# Variants of an antibody Fv against a DUF35 domain-containing protein

The target is a DUF35 domain-containing protein from Erysipelotrichaceae.

Target sequence: MKRYTKNNHPVQKCHATVIGTSEQSYTPVPGYEPSRPLYEIQFETPDGPISFEVSRFAFPLLESGMKGELVWQGPDIISFEPWIQ

Starting Fv, numbered sequentially along each chain: VH: QVQLVQSGAEVKKPGSSVKVSCKASGGRFIYYFVHWVRQAPGQGLEWIGRIIPLNGGTNYNQKFKGRATITADKSTSTAYMELSSLRSEDTAVYYCARMNIFTDSSSIYWGQGTLVTVSS VL: QIQLTQSPSSLSASVGDRVTITCSASSSVSYLYWYQQKPGKAPKAWIYYGSNLYSGVPSRFSGSGSGTDYTLTISSLQPEDFATYYCQQSDSLPYTFGGGTKVEIK

Predicted complex (target, then binder):
Amino acid sequence: MKRYTKNNHPVQKCHATVIGTSEQSYTPVPGYEPSRPLYEIQFETPDGPISFEVSRFAFPLLESGMKGELVWQGPDIISFEPWIQ
Amino acid sequence: QVQLVQSGAEVKKPGSSVKVSCKASGGRFIYYFVHWVRQAPGQGLEWIGRIIPLNGGTNYNQKFKGRATITADKSTSTAYMELSSLRSEDTAVYYCARMNIFTDSSSIYWGQGTLVTVSS
Amino acid sequence: QIQLTQSPSSLSASVGDRVTITCSASSSVSYLYWYQQKPGKAPKAWIYYGSNLYSGVPSRFSGSGSGTDYTLTISSLQPEDFATYYCQQSDSLPYTFGGGTKVEIK
Repeated sequence: MKRYTKNNHPVQKCHATVIGTSEQSYTPVPGYEPSRPLYEIQFETPDGPISFEVSRFAFPLLESGMKGELVWQGPDIISFEPWIQ
Repeated sequence: QVQLVQSGAEVKKPGSSVKVSCKASGGRFIYYFVHWVRQAPGQGLEWIGRIIPLNGGTNYNQKFKGRATITADKSTSTAYMELSSLRSEDTAVYYCARMNIFTDSSSIYWGQGTLVTVSS
Repeated sequence: QIQLTQSPSSLSASVGDRVTITCSASSSVSYLYWYQQKPGKAPKAWIYYGSNLYSGVPSRFSGSGSGTDYTLTISSLQPEDFATYYCQQSDSLPYTFGGGTKVEIK
């Protein structure tokens, strides 16, 4: 069972597969300032699924089925490097 | 630890060109942006442009009107910025900065800066 | 292009003072950054997305705002906070910086 404390999380890495992607935001009220989109990627890992927020720049590069090395620390993704075919 | 090392200071004459290098070392070599920013003496920061080494895509501040050329060499992890038709107003410290494309929570790393002096 | 106007251009304050710096954008932005720059050194990333502190930034710093109006606040100014602070937007090309706010300690 993972424990969430930012100060105690080591940098972790594993082989992972992208299994889900989501984008959430919209501007439902006329004249209201649009909120920044929330981009999220779900990865399958040896220890089960885990999800991370990613940048607006990385999100379009990641698609379901991609395999590679996932690196993270606590709640924060550091990188995902797809394997070269 | 990510480290960016830029080429040394240069003194140039008006009308010539300069090419500044920015070599990345340490840390993970993965997808990232390389930005170029300059700062004239006693002045603020001015964005020149960027490159995405993954696909070589570039974007430029239109102020430089084709005088700036940004390139990257993935085999040496080095980005370059070339500025042509130099004027005295181009005297500045030129910085490269690298941003991880996966998350903004990762720090942005800056090179030490390269002073380019344009004088007759 | 989006213009960023910082206020004030400079200020002097005593150790322990609360300092507030503003950044006004000519149109709405969502991707607003703050940088700290000390004389003779490269800028350092300080705040992203208007309010999130980068790792290693002291908790006396905070950012707030949305749309066109953003602030950086130092709750209790320390001698090491003497620097120039820049805002920067990355919503629209070309990316632009504010003119900077120089913070001097009395």

All structures and outcomes described here are computed predictions, and binding has not been measured.

## Heavy F102I and light Y49R

The first candidate combines heavy F102I with light Y49R and is expected to leave affinity about the same. In CDR-H3, heavy Ile102 keeps the main-chain hydrogen bond to target Ser55, but packs against target Val54 and Ile77 instead of Ala58, Ser79 and Phe80. In CDR-L2, light Arg49 lies against target Arg36 as the tyrosine did, now bringing like charges together. Either mutation could mask the other's effect. The starting design remains the current lead.

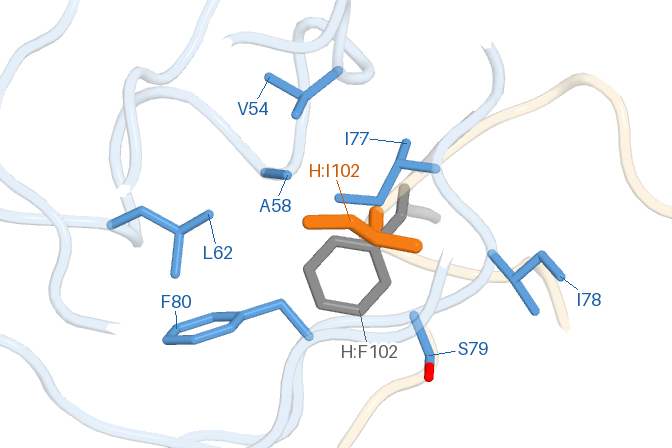
Heavy F102I near target Val54, Ala58, Ile77 and Phe80, with the old side chain gray, the new one orange and target residues blue. Dashes in these pictures mark polar contacts in a single prediction; some don't hold up in repeat predictions, and the text doesn't count them.

## Heavy F102N and light S90D

Pairing heavy F102N with light S90D is disfavored by the calculation. Neither new residue can be placed reliably. Asparagine probably cannot replace the nonpolar packing of heavy Phe102, while aspartate may disturb the hydrogen bonds from light Ser90, in CDR-L3, to target Arg56. Their contributions cannot be separated, and both are dropped.

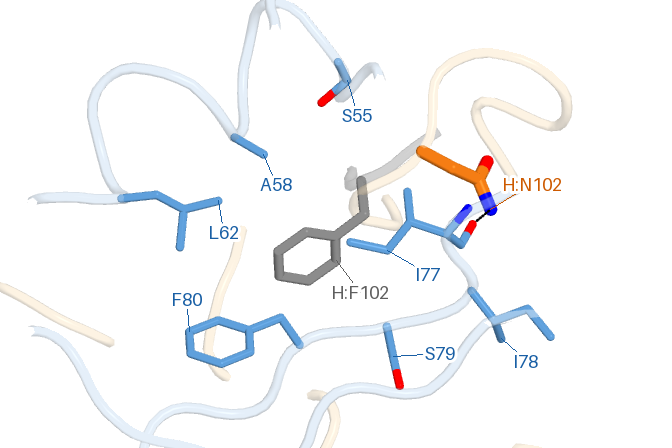
Heavy F102N with target Ser55, Ala58, Ser79 and Phe80.

## Heavy F29W

Heavy F29W makes no appreciable difference to predicted affinity. Neither phenylalanine nor tryptophan keeps contact with the target from this CDR-H1 position, and the current lead stands.

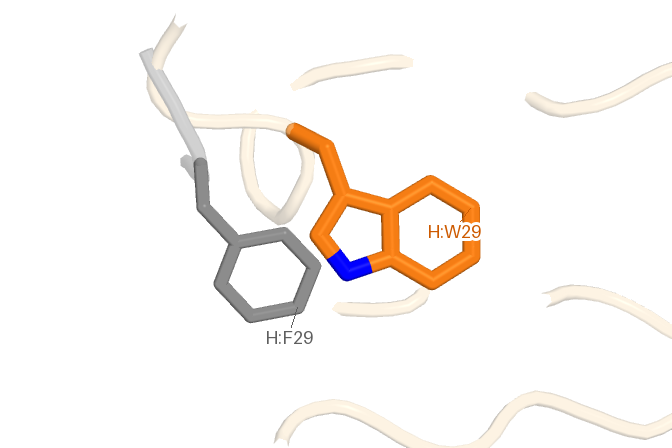
Heavy F29W, with no target residue near enough to draw.

## Light S90I

The calculation is indifferent to light S90I. Isoleucine gives up the hydroxyl's hydrogen bond to target Arg56, retains the main-chain one and adds packing against target Phe57. Loss and gain may roughly cancel, and serine stays.

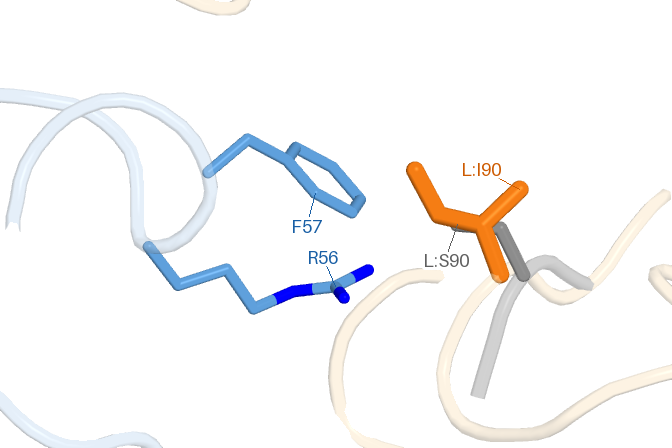
Light S90I beside target Arg56 and Phe57.

## Light Y33E

With light Y33E, in CDR-L1, expected affinity is essentially unchanged. The tyrosine only grazes target Arg56, and the glutamate, despite its complementary charge, makes no persistent contact. The mutation is not kept.

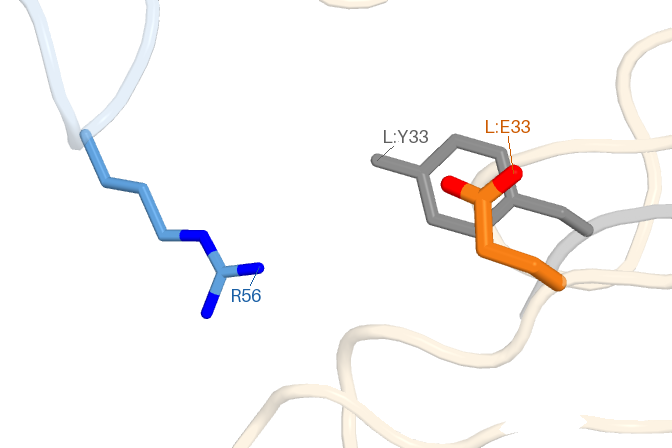
Light Y33E with target Arg56.

## Heavy D104E

Heavy D104E is expected to enhance affinity. The aspartate in CDR-H3 has no stable partner on the target, whereas glutamate forms a salt bridge with target Arg56 and rests against Phe57. The charge is the same, so the likely explanation is the reach of the extra methylene. Heavy Phe102 also picks up contact with target Ile78. This candidate becomes the current lead.

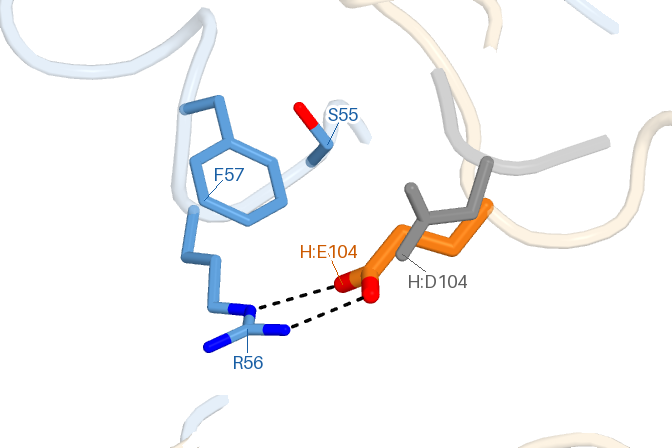
Heavy D104E with target Ser55, Arg56 and Phe57.

## Heavy Y31T

Heavy Y31T, in CDR-H1, is favored by the calculation. In the current lead, the tyrosine packs against target Ser79 and Glu81 and hydrogen-bonds to the latter. Threonine keeps only the Ser79 contact, so the local contacts do not explain the gain. Heavy Ile101, however, now packs against target Phe57 and Ala58, suggesting that removing the ring lets CDR-H3 settle differently. The mutation is carried forward with heavy D104E.

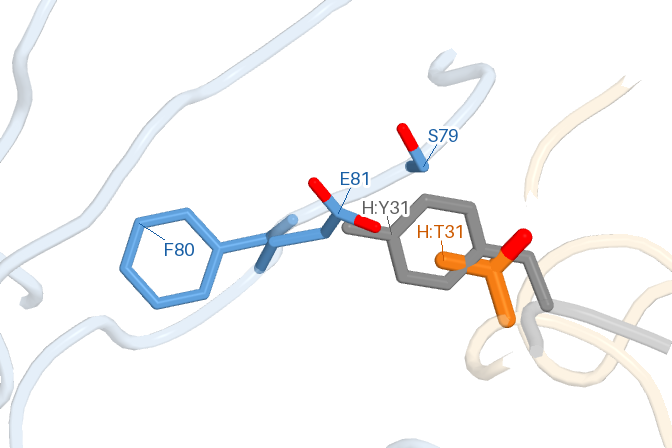
Heavy Y31T with target Ser79, Phe80 and Glu81.

## Heavy L54I

Predicted affinity holds level with heavy L54I. This CDR-H2 leucine just brushes target Leu61 and Pro82, and isoleucine makes no lasting contact. There is apparently little to lose here, and leucine is retained.

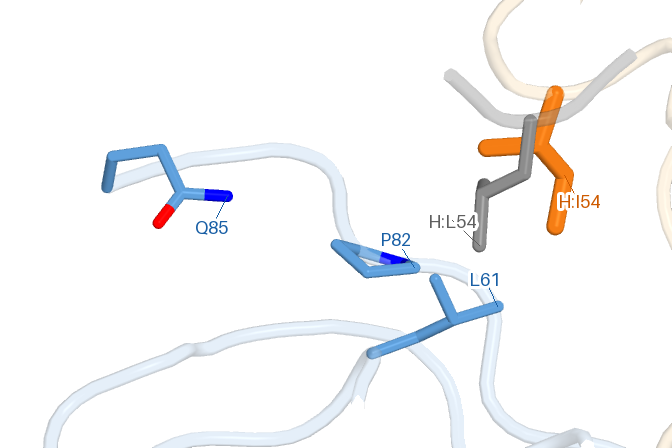
Heavy L54I with target Leu61, Pro82 and Gln85.

## Heavy N100L and I101L

Together, heavy N100L and I101L are neutral in the calculation. Heavy Leu100 loses the asparagine's hydrogen bond to the backbone of target Ile78. Heavy Leu101 preserves the main-chain bond to target Ser55 and the packing against Phe57 and Ala58, and also reaches Leu61. The added nonpolar contact may offset the lost bond. Neither mutation is adopted.

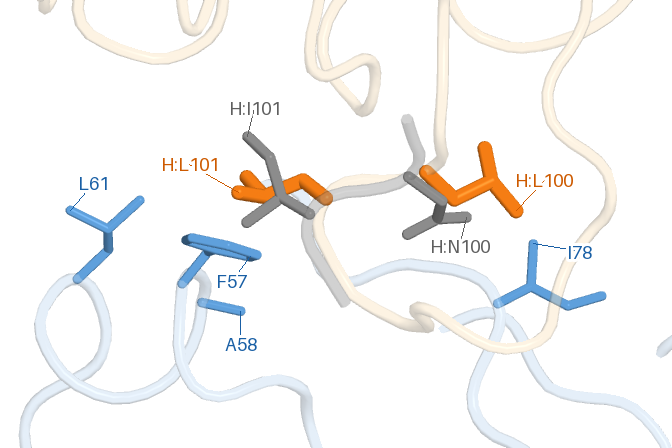
Heavy N100L and I101L with target Phe57, Ala58, Leu61 and Ile78.

## Heavy I101A

Heavy I101A is expected to reduce affinity. Alanine hydrogen-bonds through its main chain to target Ser55 and Ala58, but the isoleucine's packing against target Phe57 and Ala58 disappears. Backbone bonds seem not to compensate for the missing hydrophobic bulk, so isoleucine stays.

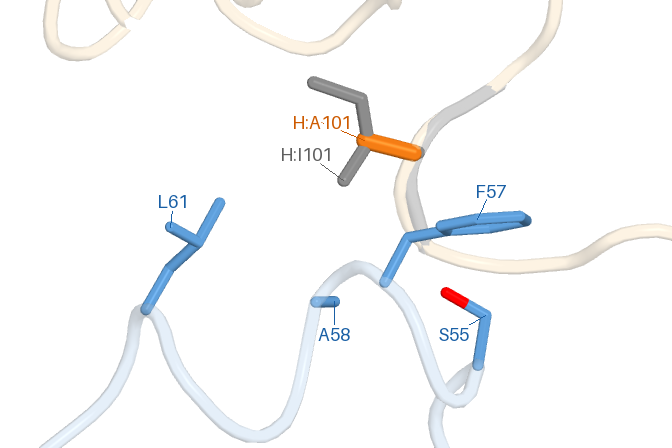
Heavy I101A with target Ser55, Phe57, Ala58 and Leu61.

## Heavy N100R and I101L

The candidate carrying heavy N100R and I101L is expected to bind about as well as the current lead. Arginine only skims target Ile78, losing the hydrogen bond there, while heavy Leu101 again extends to target Leu61. The same trade may be at work, but the leucine's own effect is not isolated. The current lead is unchanged.

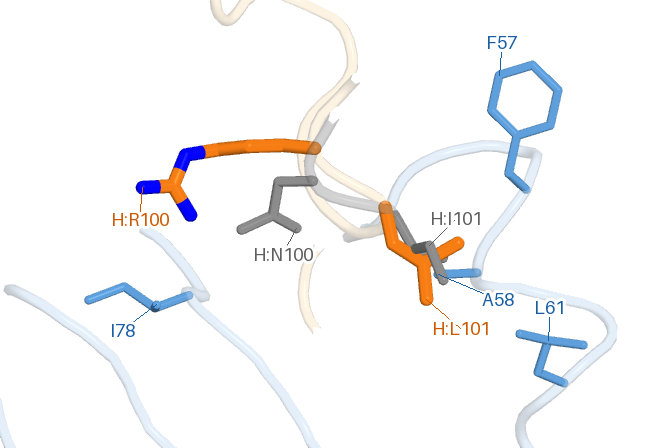
Heavy N100R and I101L with target Phe57, Ala58, Leu61 and Ile78.

## Light Y49W

The calculation neither favors nor disfavors light Y49W. Tryptophan lies against target Arg36 just as tyrosine does, and its larger ring finds no additional partner. Tyrosine remains.

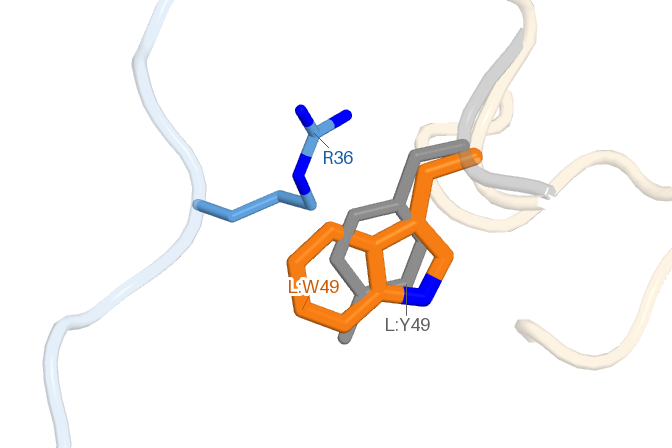
Light Y49W beside target Arg36.

## Heavy T103N and S106Y

The calculation favors heavy T103N combined with S106Y, both in CDR-H3. Heavy Thr103 makes only glancing contact with target Ser55 and Ile77, whereas the asparagine hydrogen-bonds to the Ile77 backbone. Heavy Ser106 has no regular contact, while the tyrosine covers target Ile78. An amide for the backbone and a ring for the nonpolar side chain plausibly suit this target strand, though the credit belongs to the pair.

Nearby, heavy Ile101 trades its packing against target Phe57 and Ala58 for a main-chain bond to Ala58, and heavy Glu104 gains contact with target Ser55. Both mutations join the current lead.

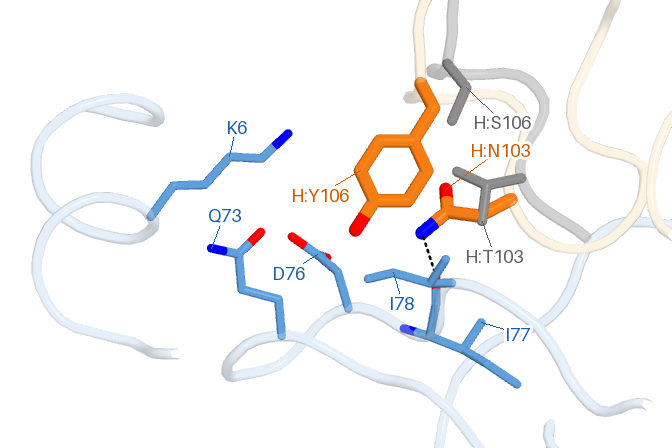
Heavy T103N and S106Y with target Gln73, Asp76, Ile77 and Ile78.

## Heavy Y106W

No clear change in affinity is expected from heavy Y106W. Tryptophan keeps the contact with target Ile78, spreads onto Gln73 and Asp76, and hydrogen-bonds to the Ile77 backbone. Meanwhile, heavy Ile101 returns to its earlier packing at the cost of its bond to target Ala58, and heavy Glu104 leaves target Ser55. These shifts may cancel any benefit of the broader footprint, and tyrosine is kept.

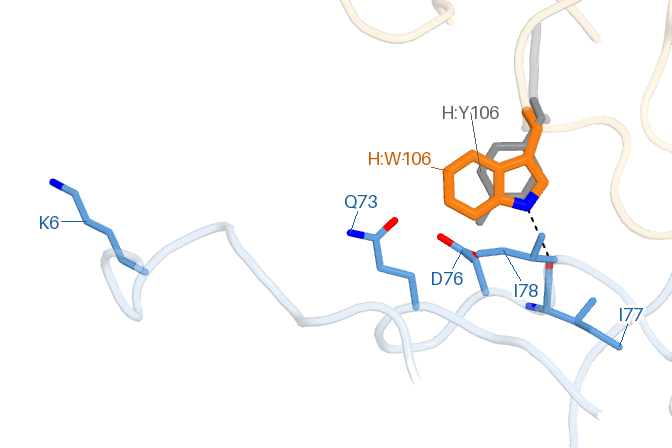
Heavy Y106W with target Gln73, Asp76, Ile77 and Ile78.

## Light Y31D

Light Y31D, in CDR-L1, is expected to reduce affinity. The tyrosine packs against target Arg36 and Arg56, while aspartate forms a salt bridge with Arg56 and lets go of Arg36. Heavy Glu104 loses its own bridge to target Arg56, suggesting that the carboxylates compete. Main-chain bonds from light Ser30 to target Arg36 and from light Ser90 to target Arg56 also vanish. New contacts, including a hydrogen bond from light Ser30 to target Arg56, apparently fail to make up the difference. The mutation is dropped.

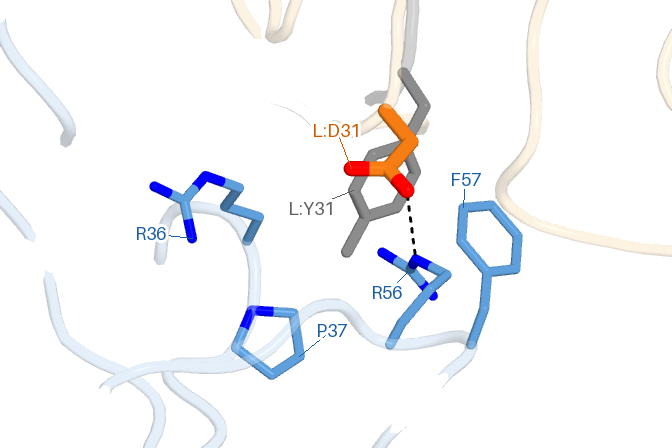
Light Y31D with target Arg36, Pro37, Arg56 and Phe57.

## Light Y49F

Light Y49F leaves predicted affinity much as it is. Phenylalanine preserves the packing against target Arg36, implying that the tyrosine hydroxyl contributes little. The current lead stands.

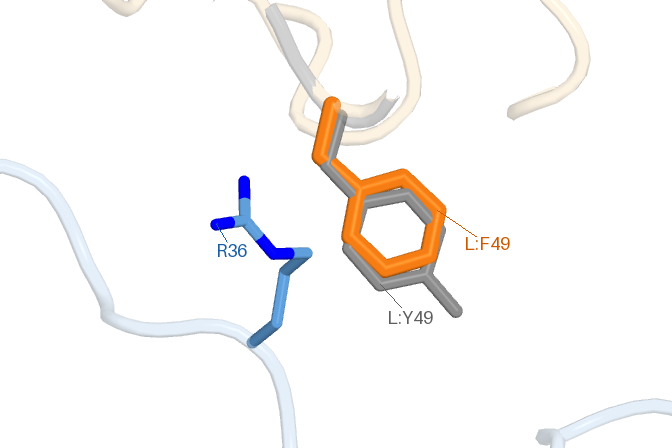
Light Y49F beside target Arg36.

## The design with heavy Y31T, T103N, D104E and S106Y

The best candidate in the series carries these four heavy-chain mutations and the starting light chain. The calculation favors it over the starting design by a large margin, and its interface is predicted with confidence.

Final sequence: VH: QVQLVQSGAEVKKPGSSVKVSCKASGGRFITYFVHWVRQAPGQGLEWIGRIIPLNGGTNYNQKFKGRATITADKSTSTAYMELSSLRSEDTAVYYCARMNIFNESYSIYWGQGTLVTVSS VL: QIQLTQSPSSLSASVGDRVTITCSASSSVSYLYWYQQKPGKAPKAWIYYGSNLYSGVPSRFSGSGSGTDYTLTISSLQPEDFATYYCQQSDSLPYTFGGGTKVEIK

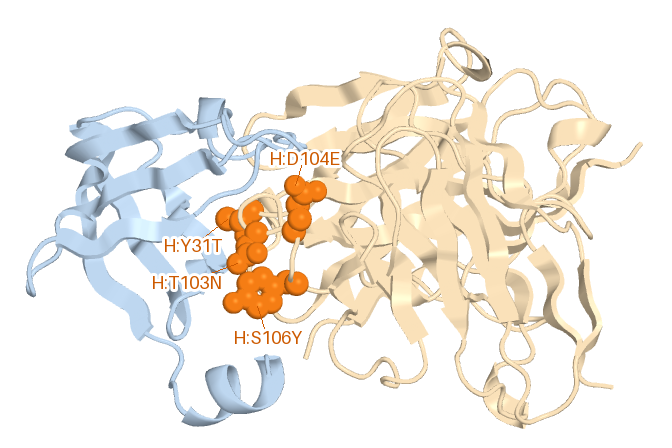
The final complex, with the target pale blue, the Fv pale orange and side chains that differ from the start as orange spheres.

## What this target wants from a binder

The predictions favor an interface centered on CDR-H3, engaging the target's Ser55–Ala58 loop and Ile77–Phe80 strand. Heavy Ile101 and Phe102 bond to the loop through their main chains, and large hydrophobic side chains appear to suit both positions. Heavy position 104 prefers an acid long enough to reach target Arg56. Along the strand, the amides of heavy Asn100 and Asn103 meet the backbone, and an aromatic at heavy 106 covers target Ile78. In CDR-H1, threonine is preferred to tyrosine at heavy 31, while heavy Arg28 pairs with target Glu81 and heavy Phe33 rests on target Phe57, although those two were never varied.

On the light chain, Tyr31 packs against target Arg36 and Arg56, light Ser90 hydrogen-bonds to Arg56, and tyrosine, phenylalanine and tryptophan serve about equally at light 49. The calculation argues against trimming heavy Ile101 to alanine, combining heavy F102N with light S90D, or replacing light Tyr31 with an aspartate that may compete for an arginine already paired.